Nanobody design against an alphaproteobacterial PIN domain protein

A glutamate on one of the target's helices stands out at this site, holding both a salt bridge and a hydrogen bond with the starting nanobody (VHH). The target is a PIN domain-containing protein from Alphaproteobacteria. All structures and shifts in binding described here come from computation, with nothing measured.

Target sequence: MRHLLLDTHAWAWSMTADIRLSATAIAAIEQAETVSISAISLFEIGQKVRFGKWPEMAPFLDQLIPLAKEQGGRLLEVSLETSLLAATLAWDHRDPFDRIIAATAITRGLQLISTDSGFAALAVMQKWPGLVW

Starting nanobody: EVQLVESGGGLVQPGGSLRLSCAASGSIGRILFMAWYRQAPGKGRELVAGITSRGLIIYADSVKGRFTISRDNAKNTLYLQMNSLRPEDTAVYYCAFALLGSSGLLSATYWGQGTLVTVSS

Predicted starting complex, target first:
């Protein structure tokens, strides 16, 4: 059975029935034993809306926590181990949100649901659980 | 299996009105989000209006004040009342449902085949 982590966009699209959530991602979520979301994704959505980079999520801001609770799944804090790993990963990728997501996937043994092909470079690591899209 | 069937599209003159319906059939689980999306030729799909499970109603800025989304929970039917239609509203309109699955997050997104709305003189 699979244990999944959604990246920020995959989570947002799951809440809004967005067609950008791939058929492969939907099937994986349906078959998973657990599905997790990182607390950092709440911060990322809020920041992008505040900066005008994600206007379609603006109406959802006051509902993010209630909707996440209603969706269920596992809501993950960012651990000390995950924070340090995110900072030191041998991965030439500068986005701190993506680095925390990748580190969460590694420390928790979760396959990542993401359309961002930048995560594919992590496949060289033995501890990388995998990318699904 | 869930199937979504849109109806109510057609040809209408500028300033006219249409009412779209989306009937859901099959084994409907708990609905997280119900929405209308549209896609004009050569463009990506965009959210037109949606209703969350908590009753939040969302409209795209371009349709706010002219379109009204509503639902009939007993019939698992979603509606879109479109008033004061403009040529730029011309698109294929799609109904979409996000359902909660056994894992506690979205297990399925269902889309209809779409209904064409043409606003033209």

Numbering runs sequentially along each chain, not by an antibody scheme. The glutamate is target E70, paired with binder R30 in CDR1 and S53 in CDR2. Nearby, binder F33 and I58 rest on target F60, while CDR3 stretches across target A17, E30, V35 and Q71. Each candidate alters the best design so far and is compared with it.

1. L105R, in CDR3, ranks better and is carried forward. The leucine lies against target V35 and G72. Arginine keeps V35, adds I29 and hydrogen-bonds to the backbone of target I29 and A32. Its long stem and polar tip probably suit a spot where nonpolar side chains sit beside available carbonyls.

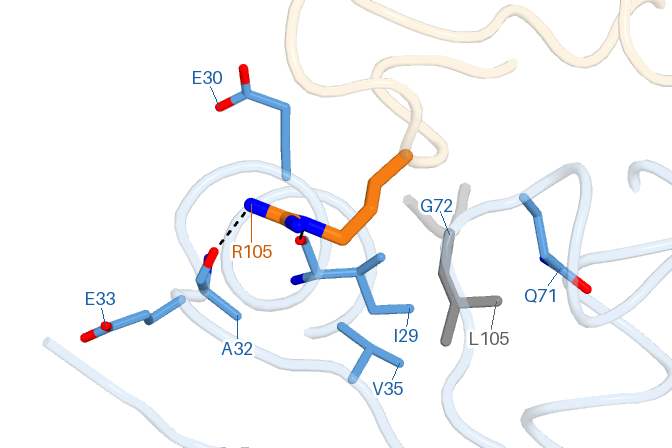
L105R near target I29, A32, V35 and G72, with the old side chain gray, the new one orange and target residues blue. These views use one predicted model apiece and draw its polar contacts as dashes; the text follows the consensus of the predictions, so the two can differ.

2. With I58T in CDR2, predicted affinity falls, so isoleucine stays. Threonine still touches target P59 and F60, but is smaller and more polar, likely a poorer cover for those hydrophobic rings. Across the interface, binder R105 also loses its hold on target I29 and V35.

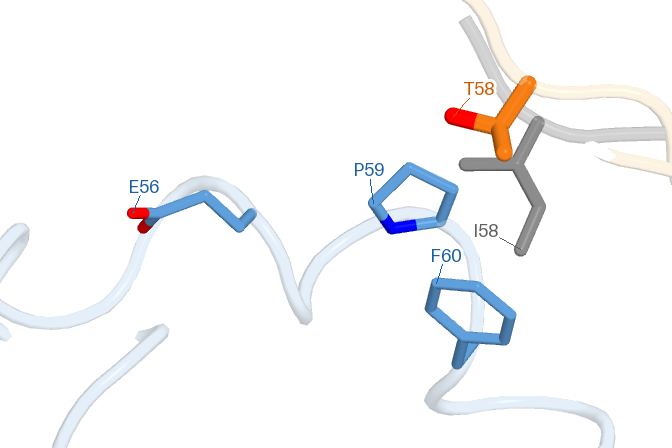
I58T beside target E56, P59 and F60.

3. R54S/A108Y ranks far worse and is dropped. Beforehand, R54 in CDR2 rests on target P66, and A108 in CDR3 only grazes target I26. The candidate has no reliable modelled placement, so its contacts cannot show whether the shortened arginine or the added ring is responsible.

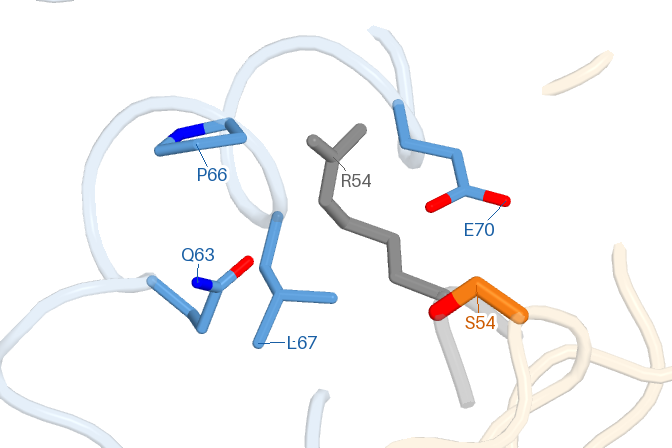
R54S, laid onto the earlier design's pose, near target Q63, P66, L67 and E70.

4. S53P/I58A, both in CDR2, is a far poorer predicted binder. Proline gives up the serine's hydrogen bond to target E70 and makes no consistent contact. Alanine still meets target P59 and F60, with much less surface, and neighbouring binder T52 and R54 lose their packing. A distorted loop or a thinner hydrophobic cover could each contribute.

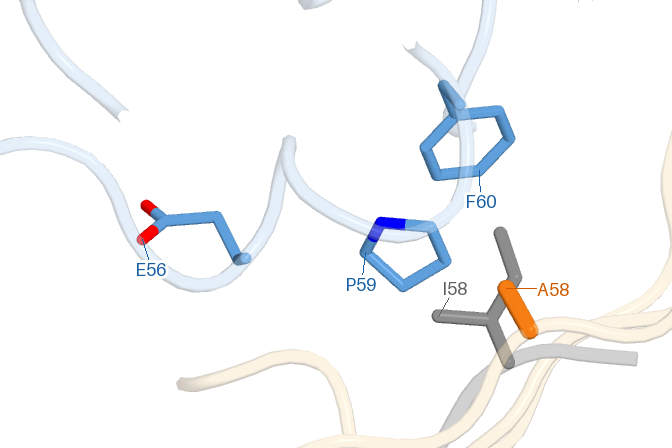
I58A with target E56, P59 and F60.

5. Predicted affinity falls sharply for R30K/I58R. In the best design so far, R30 in CDR1 only brushes target E70, while I58 covers target P59 and F60. No dependable pose emerges for the candidate. A charge on that nonpolar patch is a plausible cause, though the lysine is not tested separately.

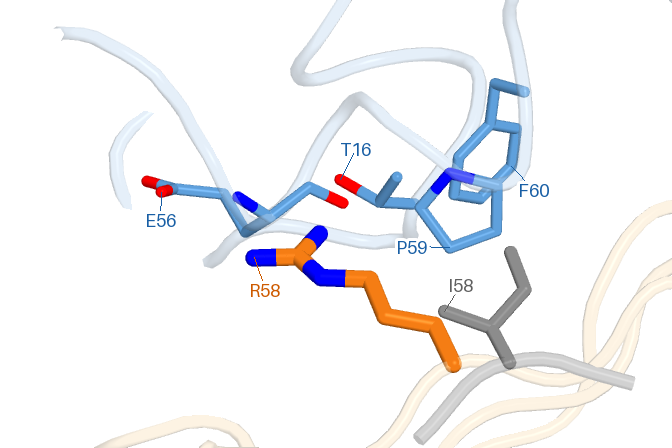
I58R near target T16, E56, P59 and F60.

6. G104R/A108V ranks far worse. Both original CDR3 residues make only glancing contact, G104 with target E70, Q71 and G72, and A108 with target I26. The modelled complex is too uncertain to explain the result, although both changes add bulk where the loop may need small residues.

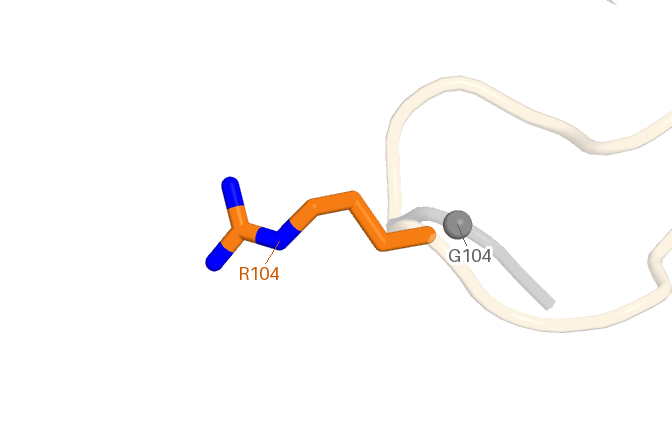
G104R, with no target residue close enough to be drawn.

7. G104F alone gives a poorer predicted binder, and glycine remains. The ring finds no lasting partner where glycine skims target E70, Q71 and G72. Next door, binder R105 loses its backbone hydrogen bond to target I29 and its packing on I29 and V35. Glycine's flexibility may help position that arginine.

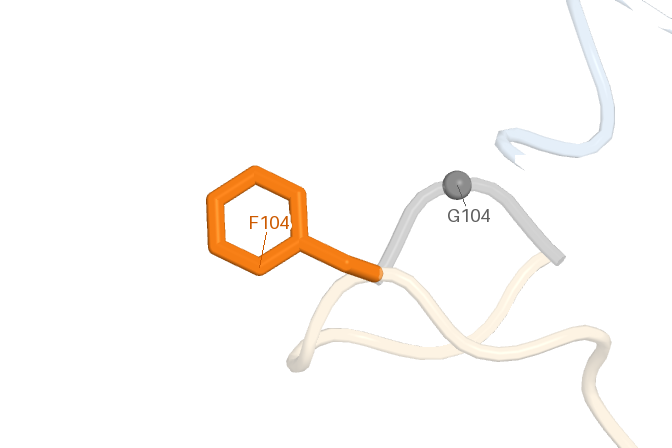
G104F, with the old binder laid onto the new pose and no target residue near enough to draw.

8. L32Y/A96S/F97T/S103G ranks worse and is set aside. In CDR1, tyrosine adds target E70 to the leucine's contact with Q71, but binder F33 comes away from target T16 and F60. The CDR3 positions stay marginal, 96 and 97 near target A17 and 103 near target E30. The cost cannot be assigned to any one change.

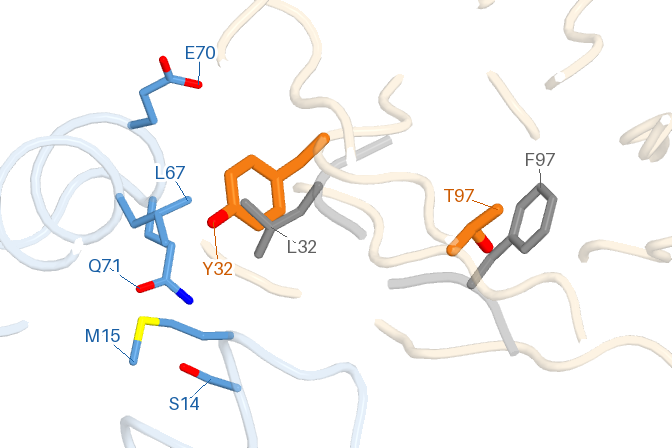
L32Y and F97T with target S14, M15, L67, E70 and Q71.

9. For A98L/L106P, both in CDR3, predicted affinity falls steeply. Alanine 98 sits against target A17, whereas leucine only skirts S14, M15 and A17. Position 106 trades target S14 and I26 for Q71, and binder S53 loses its bond to target E70. Proline may be reshaping the loop and shifting the whole nanobody.

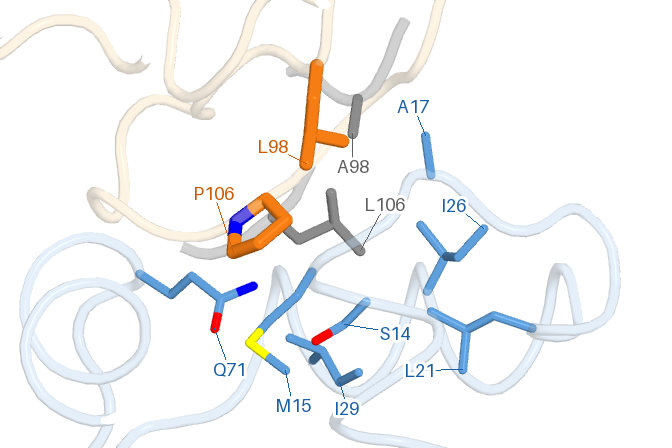
L106P and A98L among target S14, M15, A17, I26 and Q71.

10. A98L/T109P ranks better and becomes the best design so far. Position 98 moves from target A17 to M15, a natural hydrophobic partner for leucine. Proline 109 keeps the threonine's contact with target A17 and may stiffen the end of CDR3. Neither earns sole credit, but since A98L is tolerated here, L106P is the likelier problem in candidate 9.

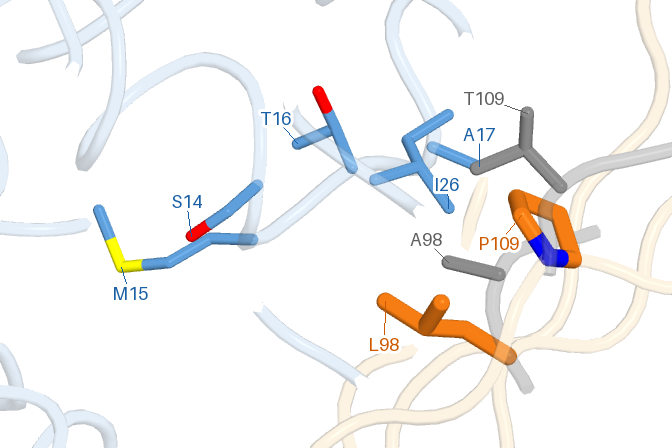
A98L and T109P near target S14, M15, T16 and A17.

11. Predicted affinity rises with L32F/S53G/R54S/S103R, and all four are kept. In CDR1, phenylalanine extends the leucine's contacts with target E70 and Q71 to the hydrophobic M15 and L67. In CDR2, G53 gives up the hydrogen bond to E70, while S54 supplies one in place of the arginine's salt bridge and packing. Position 103, previously just grazing target E30, now lies against Q31 and forms a salt bridge with target E33. Broader packing and the new charge pair may both help. R54S being tolerated here also turns suspicion in candidate 3 toward A108Y.

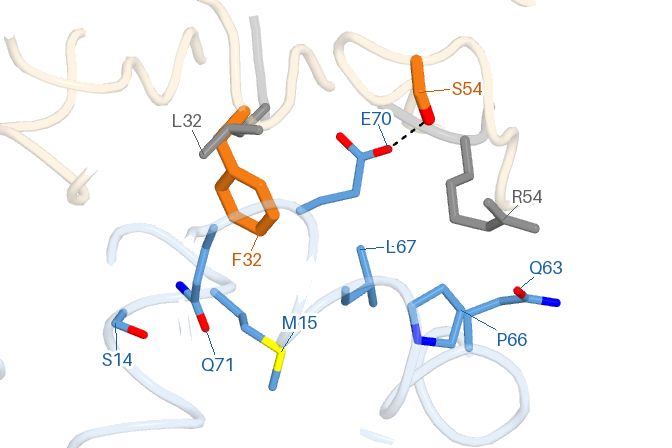
L32F and R54S with target M15, Q63, P66, L67, E70 and Q71.

12. F32R/F33L, in CDR1, is a much poorer predicted binder. Arginine hydrogen-bonds to the backbone of target S14 and retains Q71, but abandons M15, L67 and E70. Leucine hardly reaches target F60, which phenylalanine contacts directly. The new polar bond apparently cannot repay the loss of aromatic packing.

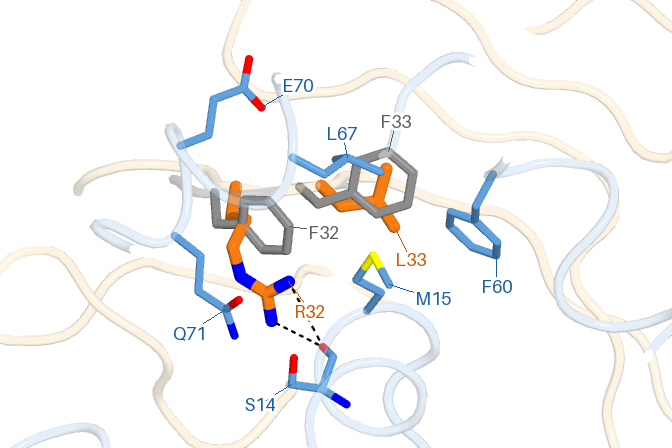
F32R and F33L near target S14, M15, F60, L67 and Q71.

13. F33Y/L98H/L100I/R105K ranks far worse. Tyrosine 33 largely leaves target F60, histidine 98 keeps A17 but loses M15, and isoleucine 100 slips off Q71. Lysine 105 lies along target I29, T34, V35 and G72 without the arginine's hydrogen bond, by now made to the backbone of target E33. With so much loosening at once, no single cause stands out.

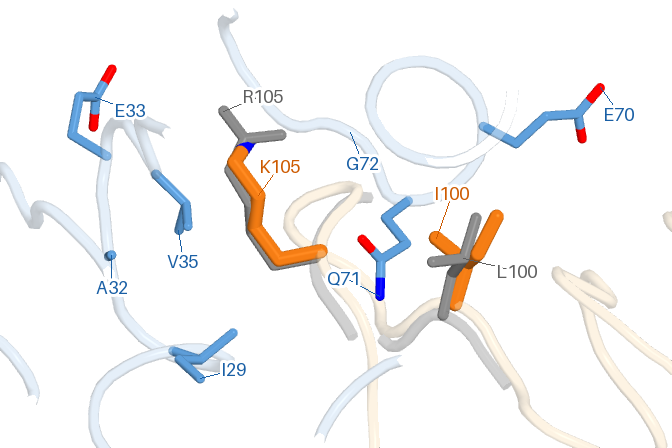
R105K and L100I with target I29, E33, V35, E70 and Q71.

14. Under G53I/R105Y, predicted affinity falls. Position 53 remains at the fringe of target E70. Tyrosine settles on target V35 and G72, as the original leucine does, giving up the arginine's contacts with I29 and E30 and its bond to the E33 backbone. This fits a preference for arginine, though G53I may share the blame.

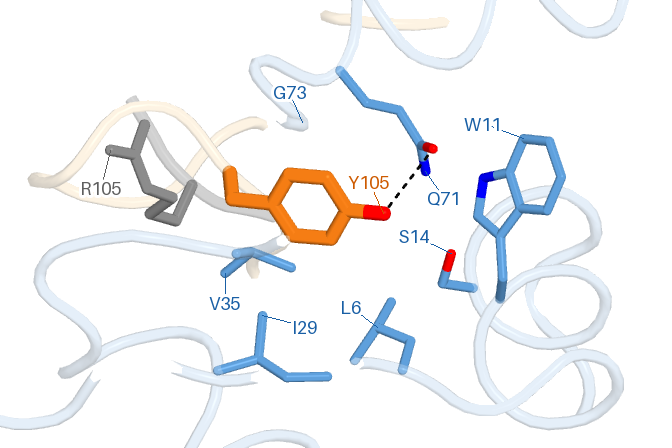
R105Y near target W11, I29, V35 and Q71.

15. L98Y/R105K is a poorer predicted binder and is not kept. Tyrosine retains the leucine's partners, target M15 and A17, hydrogen-bonds to the backbone of both and adds T16. However, lysine again lacks the bond to the target E33 backbone, and binder F32 loses target M15. The tyrosine may crowd F32, or lysine may be a weak substitute for arginine's broad hydrogen-bonding tip.

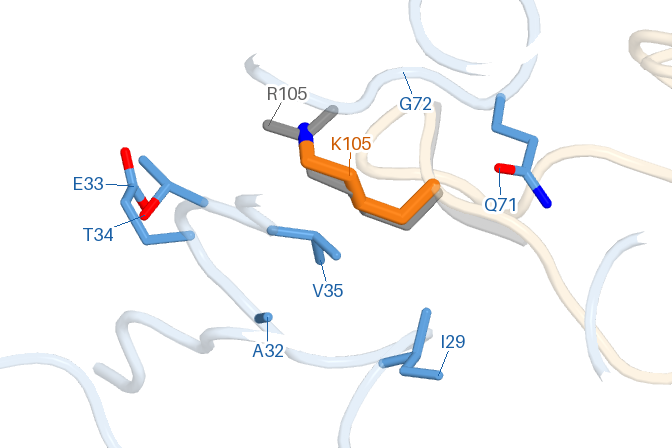
R105K beside target I29, E33, T34, V35 and G72.

16. L98Q/S107T, both in CDR3, ranks better and is adopted. Glutamine gives up the leucine's packing on target M15, keeps A17 and hydrogen-bonds to the backbone of S14. Threonine rests on target E30 as serine does. The flexible amide may satisfy the target backbone while leaving M15 to binder F32, but the two changes are not separated.

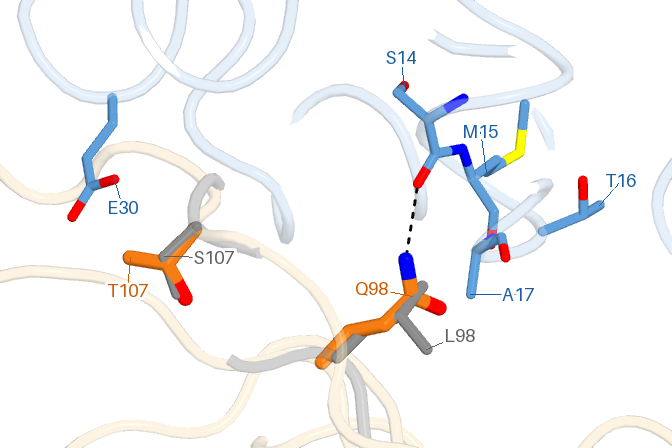
L98Q and S107T with target S14, M15, A17 and E30.

Candidate 16 is the best design overall. It ranks far better than the start and has a confidently modelled interface, carrying L32F, S53G, R54S, A98Q, S103R, L105R, S107T and T109P.

Final nanobody: EVQLVESGGGLVQPGGSLRLSCAASGSIGRIFFMAWYRQAPGKGRELVAGITGSGLIIYADSVKGRFTISRDNAKNTLYLQMNSLRPEDTAVYYCAFQLLGSRGRLTAPYWGQGTLVTVSS

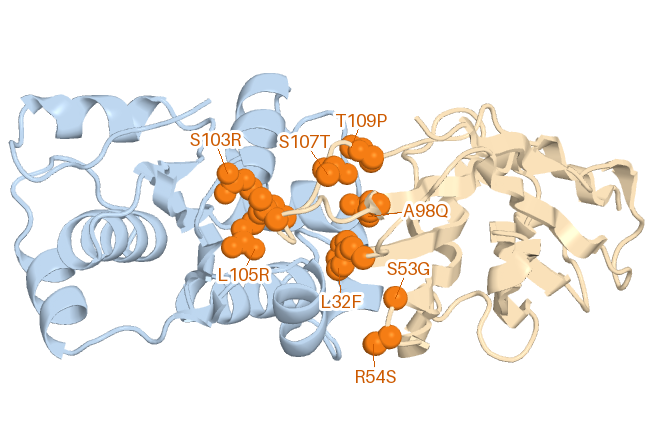
The whole final complex, with the target pale blue, the binder pale orange and side chains that differ from the start as orange spheres.

The predictions favor hydrophobic cover over target M15, P59, F60 and L67, supplied by phenylalanines at binder 32 and 33, isoleucine at 58 and framework L47. Target E70 is served by a hydrogen bond from binder S54, with F32 and T52 alongside, and does not appear to need a salt bridge.

Elsewhere the predictions favor polar groups that reach the target backbone. Arginine at binder 105, the only change to help on its own, bonds to the backbone of target E33, while R103 pairs with that residue's charge. Binder Q98 and framework Y37 and W111 bond to the backbone of target S14, T16 and A17 respectively, with P109 resting on A17.

The changes to avoid, on these predictions, are threonine at binder 58 and phenylalanine in place of G104. Less certainly, because they appear only in combinations, the predictions also disfavor alanine or arginine at 58, proline at 53 or 106, larger residues at 108, aromatic rings at 98, arginine at 32, and replacing F33 or R105.